# Tuning a minibinder against a HicB family antitoxin

The starting design was an 85-residue helical minibinder, modelled against a type II toxin-antitoxin system HicB family antitoxin from Gammaproteobacteria.

Target sequence: MYPHDYNITVRRMHDEDGACFEARVRELPDVAEYGETFQEAYELAIDTVETTAAALAERGKRMPAPAVVNDDHHV

Starting design: DRERRRVRRRFRRLKDMFEKRVETRQKIFERYFDDVDVDEIKKIFTKLMEKFFEKHRNSDDPEGLREPFRIFDEFVKEIFLGRAQ

This is the structural model for those sequences.
């Protein structure tokens, strides 16, 4: 399982300090990570994906697959 | 001083980011794991966070605020892997 296969978006948040970024994971909609830089927010989201996957694997479960979630369009 | 207010505001921002990281873990635990007492874990980390950020409230060095993130992440990994109980 590669965390980079998941759809992660990072947005710059407006802040009086001007240094806040929000990373979200499409396949895990409850995930929102915040960092002072783009890289920090992205790495936190990656760590969350890895940690969740490991915890599910410990219980004999797997992460939701990246390919099937809400964006499966059949034309 | 305005510089001190900027440093304290950055500490509040880091505290808010830490609280949001705890909240994210709580939601994941609630959605995917039935055998973890999420409310108790939240209380423990809320107390840890309050104690740590109060200690550093008047600090001019925000680098010290990164330690609770590491401690939290290590503890969460122990819980996720089923070792906390």
């Amino acid at each position: 399982m590669y965390p980079h296969d998941y759809n992660i978006t990072v947005r710059r948040m407006h802040d009086e300090d001007g240094a806040c970024f929000e990373a979200r994971v499409r396949e895990l909609p409850d995930v929102a990570e915040y960092g002072e830089t783009f890289q920090e927010a992205y790495e936190l989201a990656i760590d969350t994906v890895e940690t969740t996957a490991a915890a599910l694997a410990e219980r004999g479960k797997r992460m939701p697959a990246p390919a099937v979630v809400n964006d499966d369009h059949h034309v | 001083d305005r510089e001190r207010r900027r440093v304290r505001r950055r500490f509040r921002r880091l505290k808010d980011m830490f609280e949001k990281r705890v909240e994210t873990r709580q939601k994941i635990f609630e959605r995917y794991f039935d055998d973890v007492d999420v409310d108790e874990i939240k209380k423990i980390f809320t107390k840890l966070m309050e104690k740590f950020f109060e200690k550093h409230r008047n600090s001019d060095d925000p680098e010290g605020l990164r330690e609770p993130f590491r401690i939290f992440d290590e503890f969460v990994k122990e819980i996720f892997l089923g070792r906390a109980q």

The binder's first helix lay along the target's Val31 to Gly35 strand, pairing arginines with the target's acidic Asp30, Glu33, Glu36 and Asp47. The following loop and third helix met the target helix bearing Thr51, Ala55 and Arg59. All structures and outcomes here were computed, not measured.

Each mutant was compared with the working design, meaning the best so far. Substituted residues are always the binder's, and their contact partners are the target's.

## 1. Asp35Phe, Phe80Asp

Loop residue Asp35 formed a salt bridge with Arg59, and third-helix Phe80 rested on Thr51, Thr52 and Ala55. Replacing both was predicted to be harmful. Phe35 touched Arg59 without pairing charges, and Asp80 reached only Ala55, so either the missing bridge or the reduced packing could have been responsible.

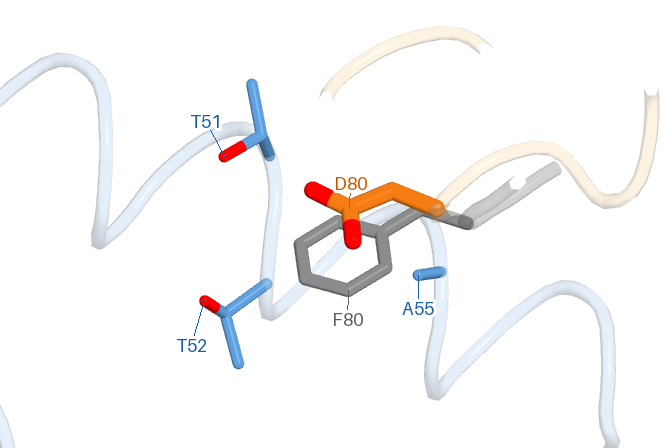
Phe80Asp beside target Thr51, Thr52 and Ala55, with the old side chain gray, the new one orange and target residues blue. These views use one predicted model apiece and draw its polar contacts as dashes; the discussion ignores those that don't recur across predictions.

## 2. Arg10Tyr, Leu14Lys, Arg21Tyr, Arg31Lys

Along the first helix, Arg10 and Leu14 met Glu36, Arg21 paired with Glu33 and Asp47, and Arg31 paired with Asp30. The result was a predicted loss. Lys31 kept its bridge and Lys14 found Glu40, but the tyrosines only grazed the target, and binder Arg66 lost its bridges. Weaker charge pairing was the likely cost.

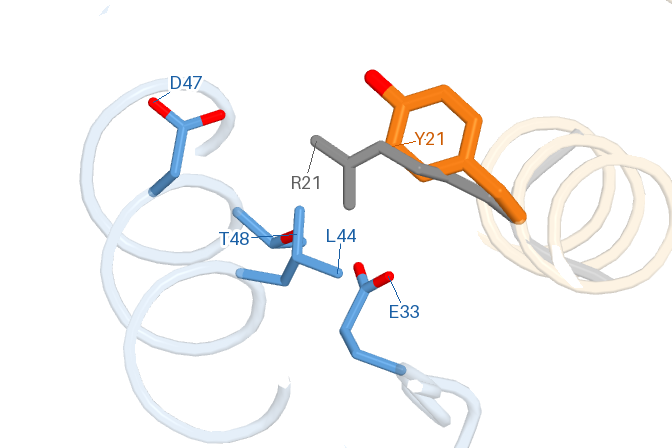
Arg21Tyr near target Glu33, Leu44 and Asp47.

## 3. Met17Tyr, Arg66Tyr

First-helix Met17 lay over Tyr34, Gly35 and Glu36, while third-helix Arg66 bridged to Glu36 and Glu40. This mutant was predicted to diminish binding. Tyr17 kept the packing and added Cys20, but Tyr66 had no stable partner, suggesting that the lost bridges outweighed the extra contact.

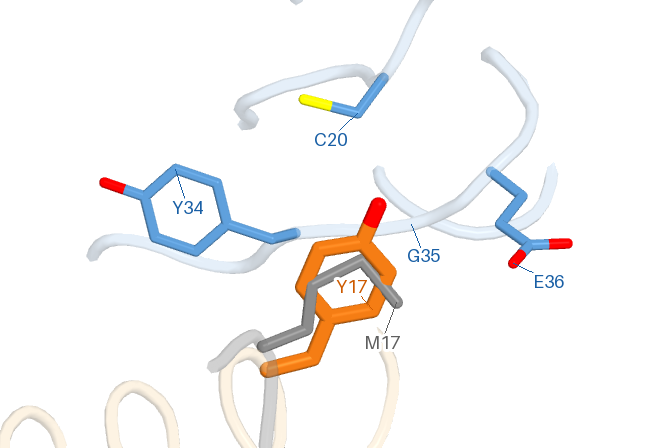
Met17Tyr with target Cys20, Tyr34, Gly35 and Glu36.

## 4. Arg13Pro, Ile28Val, Tyr32His, Leu81Asp

Arg13 brushed Cys20, Ile28 touched Val31, Tyr32 met Leu28 and Leu56, and Leu81 sat against Ala54. A large predicted loss followed, and the binder could not be placed reliably. Proline may have disrupted the first helix, while the other substitutions offered less hydrophobic surface.

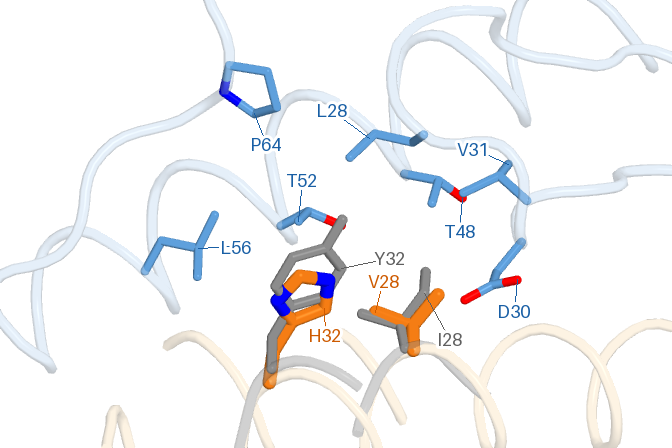
Tyr32His and Ile28Val near target Leu28, Val31 and Leu56.

## 5. Met17Ile, Tyr32Leu, Asp73His, Phe80Met

Met17 covered Tyr34 through Glu36, Tyr32 touched Leu28 and Leu56, and Phe80 met Thr51, Thr52 and Ala55. Third-helix Asp73 had no steady partner. The combination was predicted to boost binding and became the working design.

Ile17 added Cys20, His73 hydrogen-bonded to Asp47, and Met80 retained the packing while its backbone bonded to Arg59. Leu32 made only glancing contacts. Replacing an acid with a hydrogen-bond partner near target Asp47 plausibly helped, although no substitution was isolated. Binder Arg21 also left Glu33 and bonded to the Tyr34 backbone.

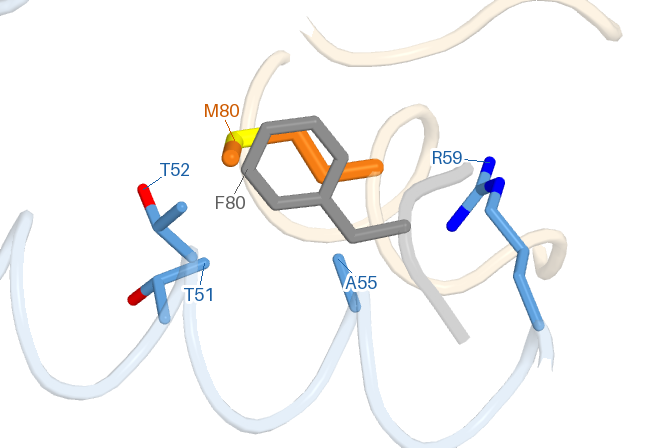
Phe80Met beside target Thr51, Thr52, Ala55 and Arg59.

## 6. Arg9Glu, Arg13Thr, Arg21Trp, His73Gln

In the new working design, Arg9 grazed Glu16 and Asp17, Arg13 engaged Asp17, Gly18 and Glu36, Arg21 held Tyr34 and Glu40, and His73 bonded to Asp47. Changing them was predicted to be harmful. Only Trp21 stayed in contact, with Glu33 and Tyr34. Removing so much positive charge probably suited this acidic surface poorly.

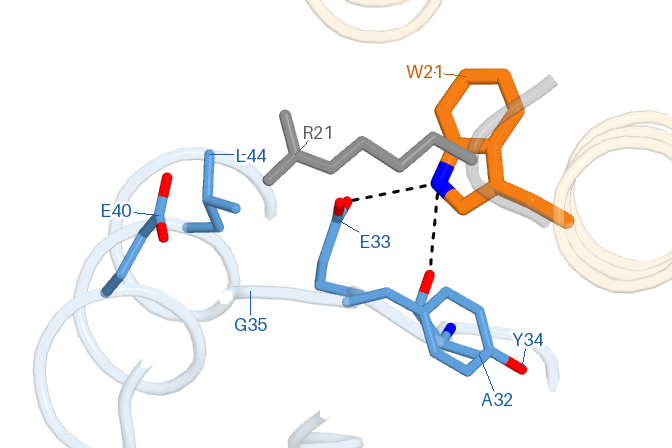
Arg21Trp near target Glu33, Tyr34 and Glu40.

## 7. His73Tyr, Met80Tyr

His73 bonded to Asp47, and Met80 lay against Thr51, Thr52 and Ala55. The tyrosines were predicted to diminish binding sharply. No dependable arrangement emerged, so it is only a guess that their bulky, hydroxyl-tipped rings fitted badly against the target helix.

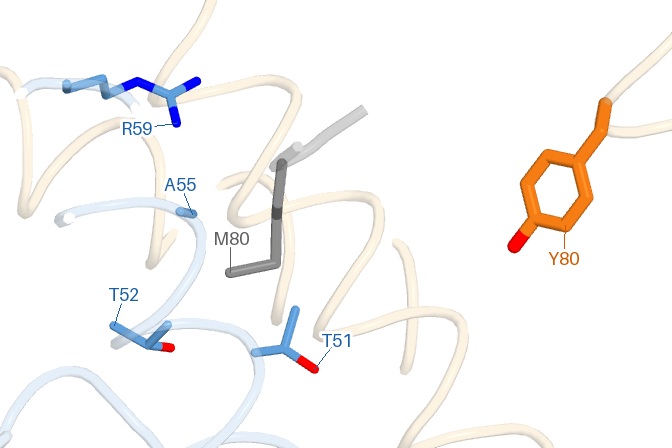
Met80Tyr laid onto the earlier design's pose, beside target Thr51, Thr52, Ala55 and Arg59.

## 8. Arg12Leu, Arg21His

Arg12 paired with Asp17, while Arg21 bridged to Glu40 and bonded to the Tyr34 backbone. This pair brought a predicted loss. Leu12 had no lasting contact, and His21 merely leaned on Tyr34. These shorter, largely uncharged side chains apparently could not replace arginine's polar links.

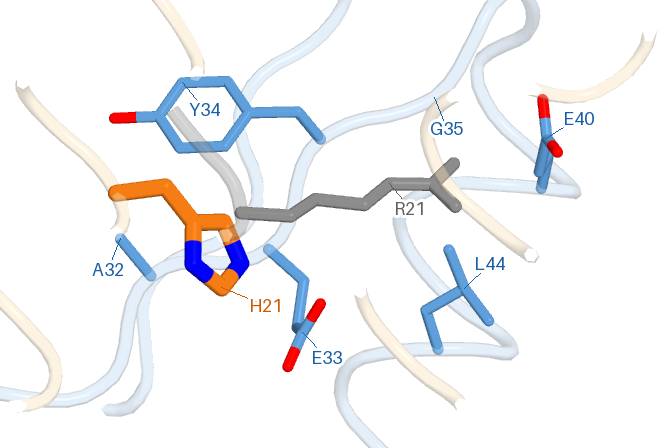
Arg21His with target Glu33, Tyr34 and Glu40.

## 9. Arg13Met, Lys77His

Arg13 touched Asp17 and Gly18 and bridged to Glu36. On the third helix, Lys77 paired with Asp47 and touched Thr51. The substitutions were predicted to be harmful. Met13 only rested on Glu36, and His77 disengaged, so the cost may have come from losing the Asp47 bridge, the grip on the target's Asp17 loop, or both.

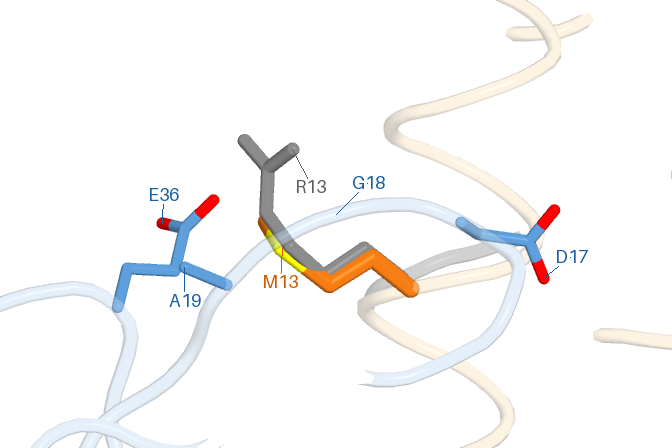
Arg13Met near target Asp17, Gly18 and Glu36.

## 10. Phe33Leu, Met80Phe

Loop residue Phe33 nestled against Ala55, Leu56 and Arg59, while Met80 covered Thr51, Thr52 and Ala55. The predicted loss was large. Both replacements kept the same partners, so the contacts do not explain its size.

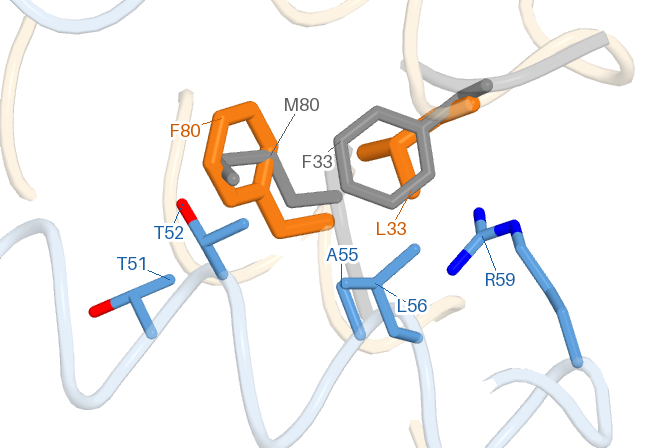
Met80Phe and Phe33Leu beside target Thr51, Ala55, Leu56 and Arg59.

## 11. Arg10Asn, Leu14Lys, Arg21His, Asp34Trp

Arg10 and Leu14 contacted Glu36, Arg21 held Tyr34 and Glu40, and loop residue Asp34 skimmed Lys61. This mutant was predicted to be very harmful. Its placement was too uncertain to read contacts from, but removing salt-bridging arginines was a plausible cause.

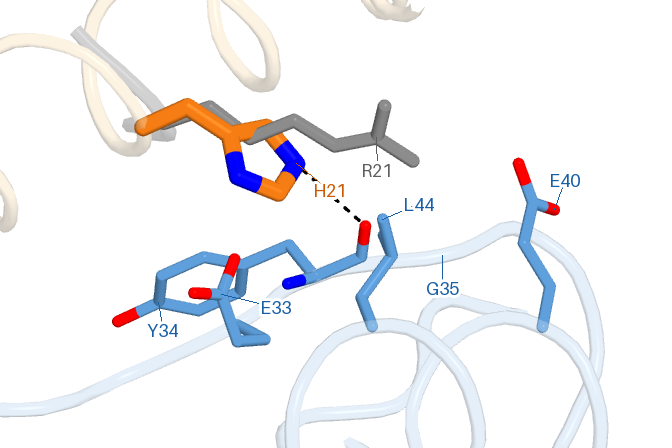
Arg21His near target Tyr34, Glu40 and Leu44.

## 12. Leu14Ala, Phe33Tyr

Leu14 rested on Glu36, and Phe33 on Ala55, Leu56 and Arg59. Together the substitutions were predicted to diminish binding greatly. Ala14 lost contact, Tyr33 no longer met Leu56, and binder Arg10 lost its Glu36 bridge. Packing probably suffered at both sites, through a shortened side chain at one and an added hydroxyl at the other.

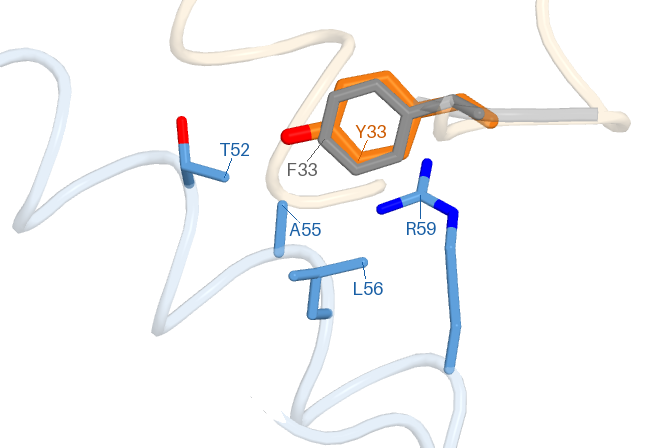
Phe33Tyr with target Ala55, Leu56 and Arg59.

## 13. Arg13Leu, Lys27Arg

On the first helix, Arg13 engaged Asp17, Gly18 and Glu36, whereas Lys27 hardly reached Asp30. The outcome was a predicted gain, and both substitutions entered the working design.

Leu13 gave up the salt bridge but settled against Asp15, Asp17 and Gly18, a loop that methionine had not held in mutant 9. Arg27 lay against Asp30 and bonded to its backbone, despite approaching the target's positive Arg24. A closer fit at either site could account for the gain.

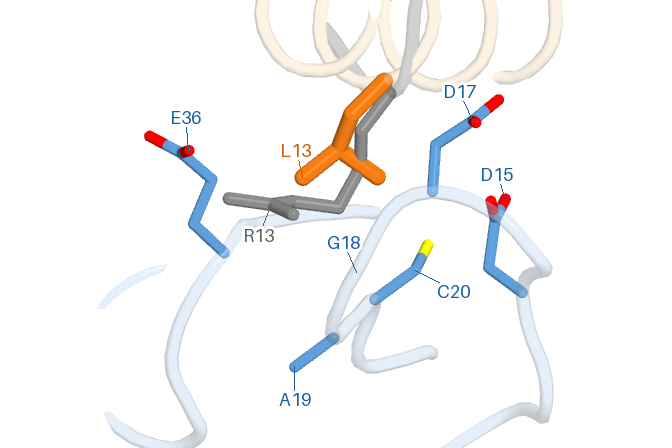
Arg13Leu beside target Asp15, Asp17, Gly18 and Glu36.

## 14. Arg12Tyr, Arg21Lys, Arg31Gly, Phe72Gln

The arginines paired with Asp17, Glu40 and Asp30, respectively, while third-helix Phe72 had no steady target contact. A large predicted loss resulted. The binder shifted, and among the new residues only Lys21 found a partner, Glu33. Besides the missing bridges, glycine may have loosened the first helix.

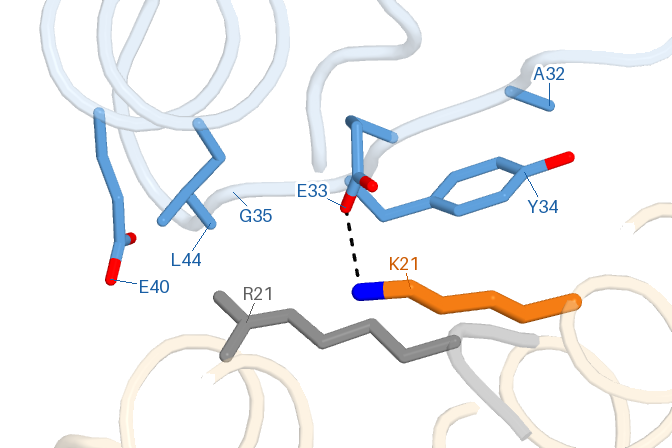
Arg21Lys near target Glu33, Tyr34 and Glu40.

## 15. Arg21Lys, Asp60Ala

Arg21 held Tyr34 and Glu40, and loop residue Asp60 lacked a regular partner. The mutant was predicted to diminish binding. Lys21 kept the Tyr34 contacts but bridged to Glu33 instead, and binder Thr24 lost its bond to the Ala32 backbone. Arginine's geometry may matter beyond its charge, though an indirect effect of Ala60 remains possible.

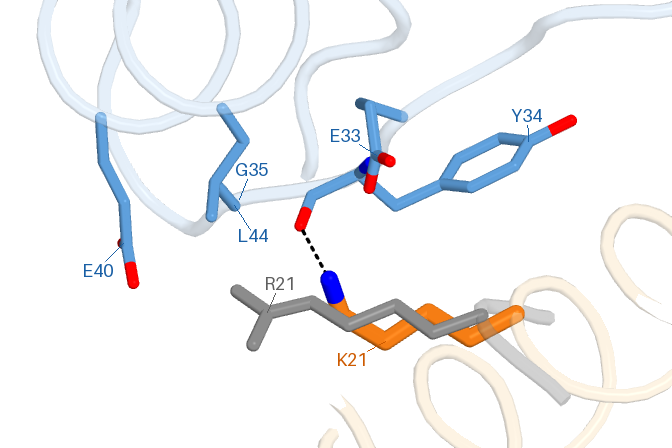
Arg21Lys with target Glu33, Tyr34, Glu40 and Leu44.

## 16. Arg12Tyr, Arg31Ile, Leu32Ala, Phe33Met

Arg12 and Arg31 bridged to Asp17 and Asp30, Leu32 touched the target lightly, and Phe33 met Ala55, Leu56 and Arg59. The set was predicted to be harmful. Ala32 reached Leu56 and Arg59, but both bridges vanished and Met33 retained only Arg59, which probably outweighed the additions.

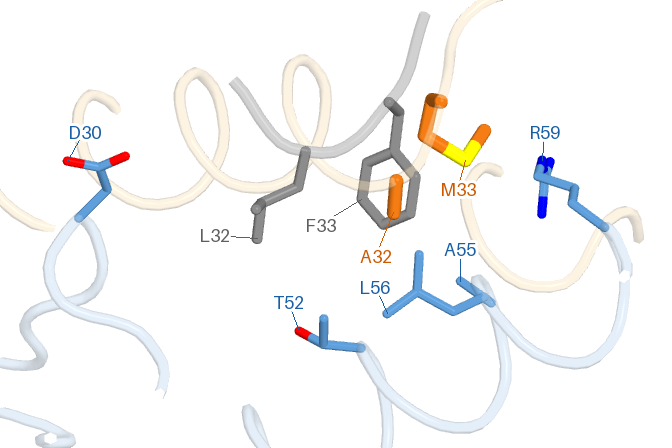
Leu32Ala and Phe33Met near target Ala55, Leu56 and Arg59.

## 17. Arg12Tyr, Arg27Glu, Ile28Asn, Arg31His

Arg12 paired with Asp17, Arg27 and Arg31 engaged Asp30, and Ile28 sat on Val31. Here the predicted loss was severe. The binder moved, and of the replacements only Asn28 held a contact, with Asp30. Trading arginines for an acid and a histidine near that aspartate likely removed attraction and introduced repulsion.

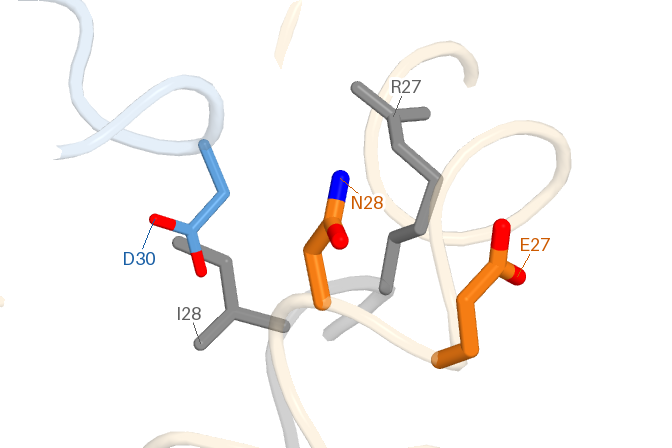
Arg27Glu and Ile28Asn near target Asp30, with the old binder laid onto the new pose.

## 18. Ile17Glu, Lys20Tyr, Ile28Thr, Asp35Ser

Ile17 touched Cys20, Tyr34 and Glu36, Lys20 met Met13 and Tyr34, Ile28 covered Val31, and Asp35 paired with Arg59. These substitutions were predicted to be strongly harmful. In a shifted pose, Glu17 approached the like-charged Glu22, Thr28 bonded to Asp30, and Tyr20 and Ser35 disengaged. Making the hydrophobic contacts polar probably contributed.

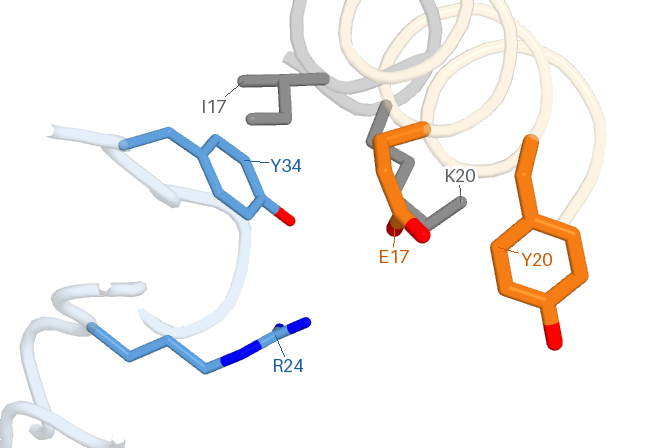
Ile17Glu and Lys20Tyr near target Arg24 and Tyr34, with the old binder laid onto the new pose.

## The resulting design

The best design was mutant 13, carrying Arg13Leu, Met17Ile, Lys27Arg, Tyr32Leu, Asp73His and Phe80Met. It showed a large predicted gain over the start and a confidently modelled interface.

Final sequence: DRERRRVRRRFRLLKDIFEKRVETRQRIFERLFDDVDVDEIKKIFTKLMEKFFEKHRNSDDPEGLREPFRIFHEFVKEIMLGRAQ

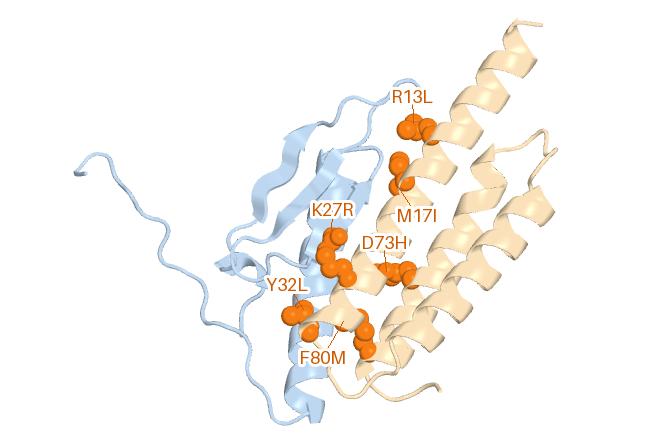
The final complex, with the target pale blue, the binder pale orange and side chains that differ from the start as orange spheres.

## What this target wants

The predictions favored positive binder residues facing the target's acids: Arg10 and Arg66 at Glu36, Arg12 at Asp17, Arg25 at Glu33, Arg27 and Arg31 at Asp30, and Lys77 at Asp47, supported by a hydrogen bond from His73. Binder Arg21 linked the Tyr34 backbone with Glu40, and every mutant replacing it fared worse. The target's basic Lys61 and Arg59 were matched by binder Asp34 and Asp35.

The favored packing came from hydrophobic binder residues: Leu13 on the Asp17 loop, Leu14 on Glu36, Ile17 and Ile28 along the strand, and Phe33, Met80 and Leu81 on the target helix.

Because substitutions always came in groups, individual preferences remain inferences. Within that limit, the predictions argued against stripping several salt bridges, placing acids at binder positions 17, 27 or 80, making position 28 polar, or replacing Phe33, even with a similar side chain.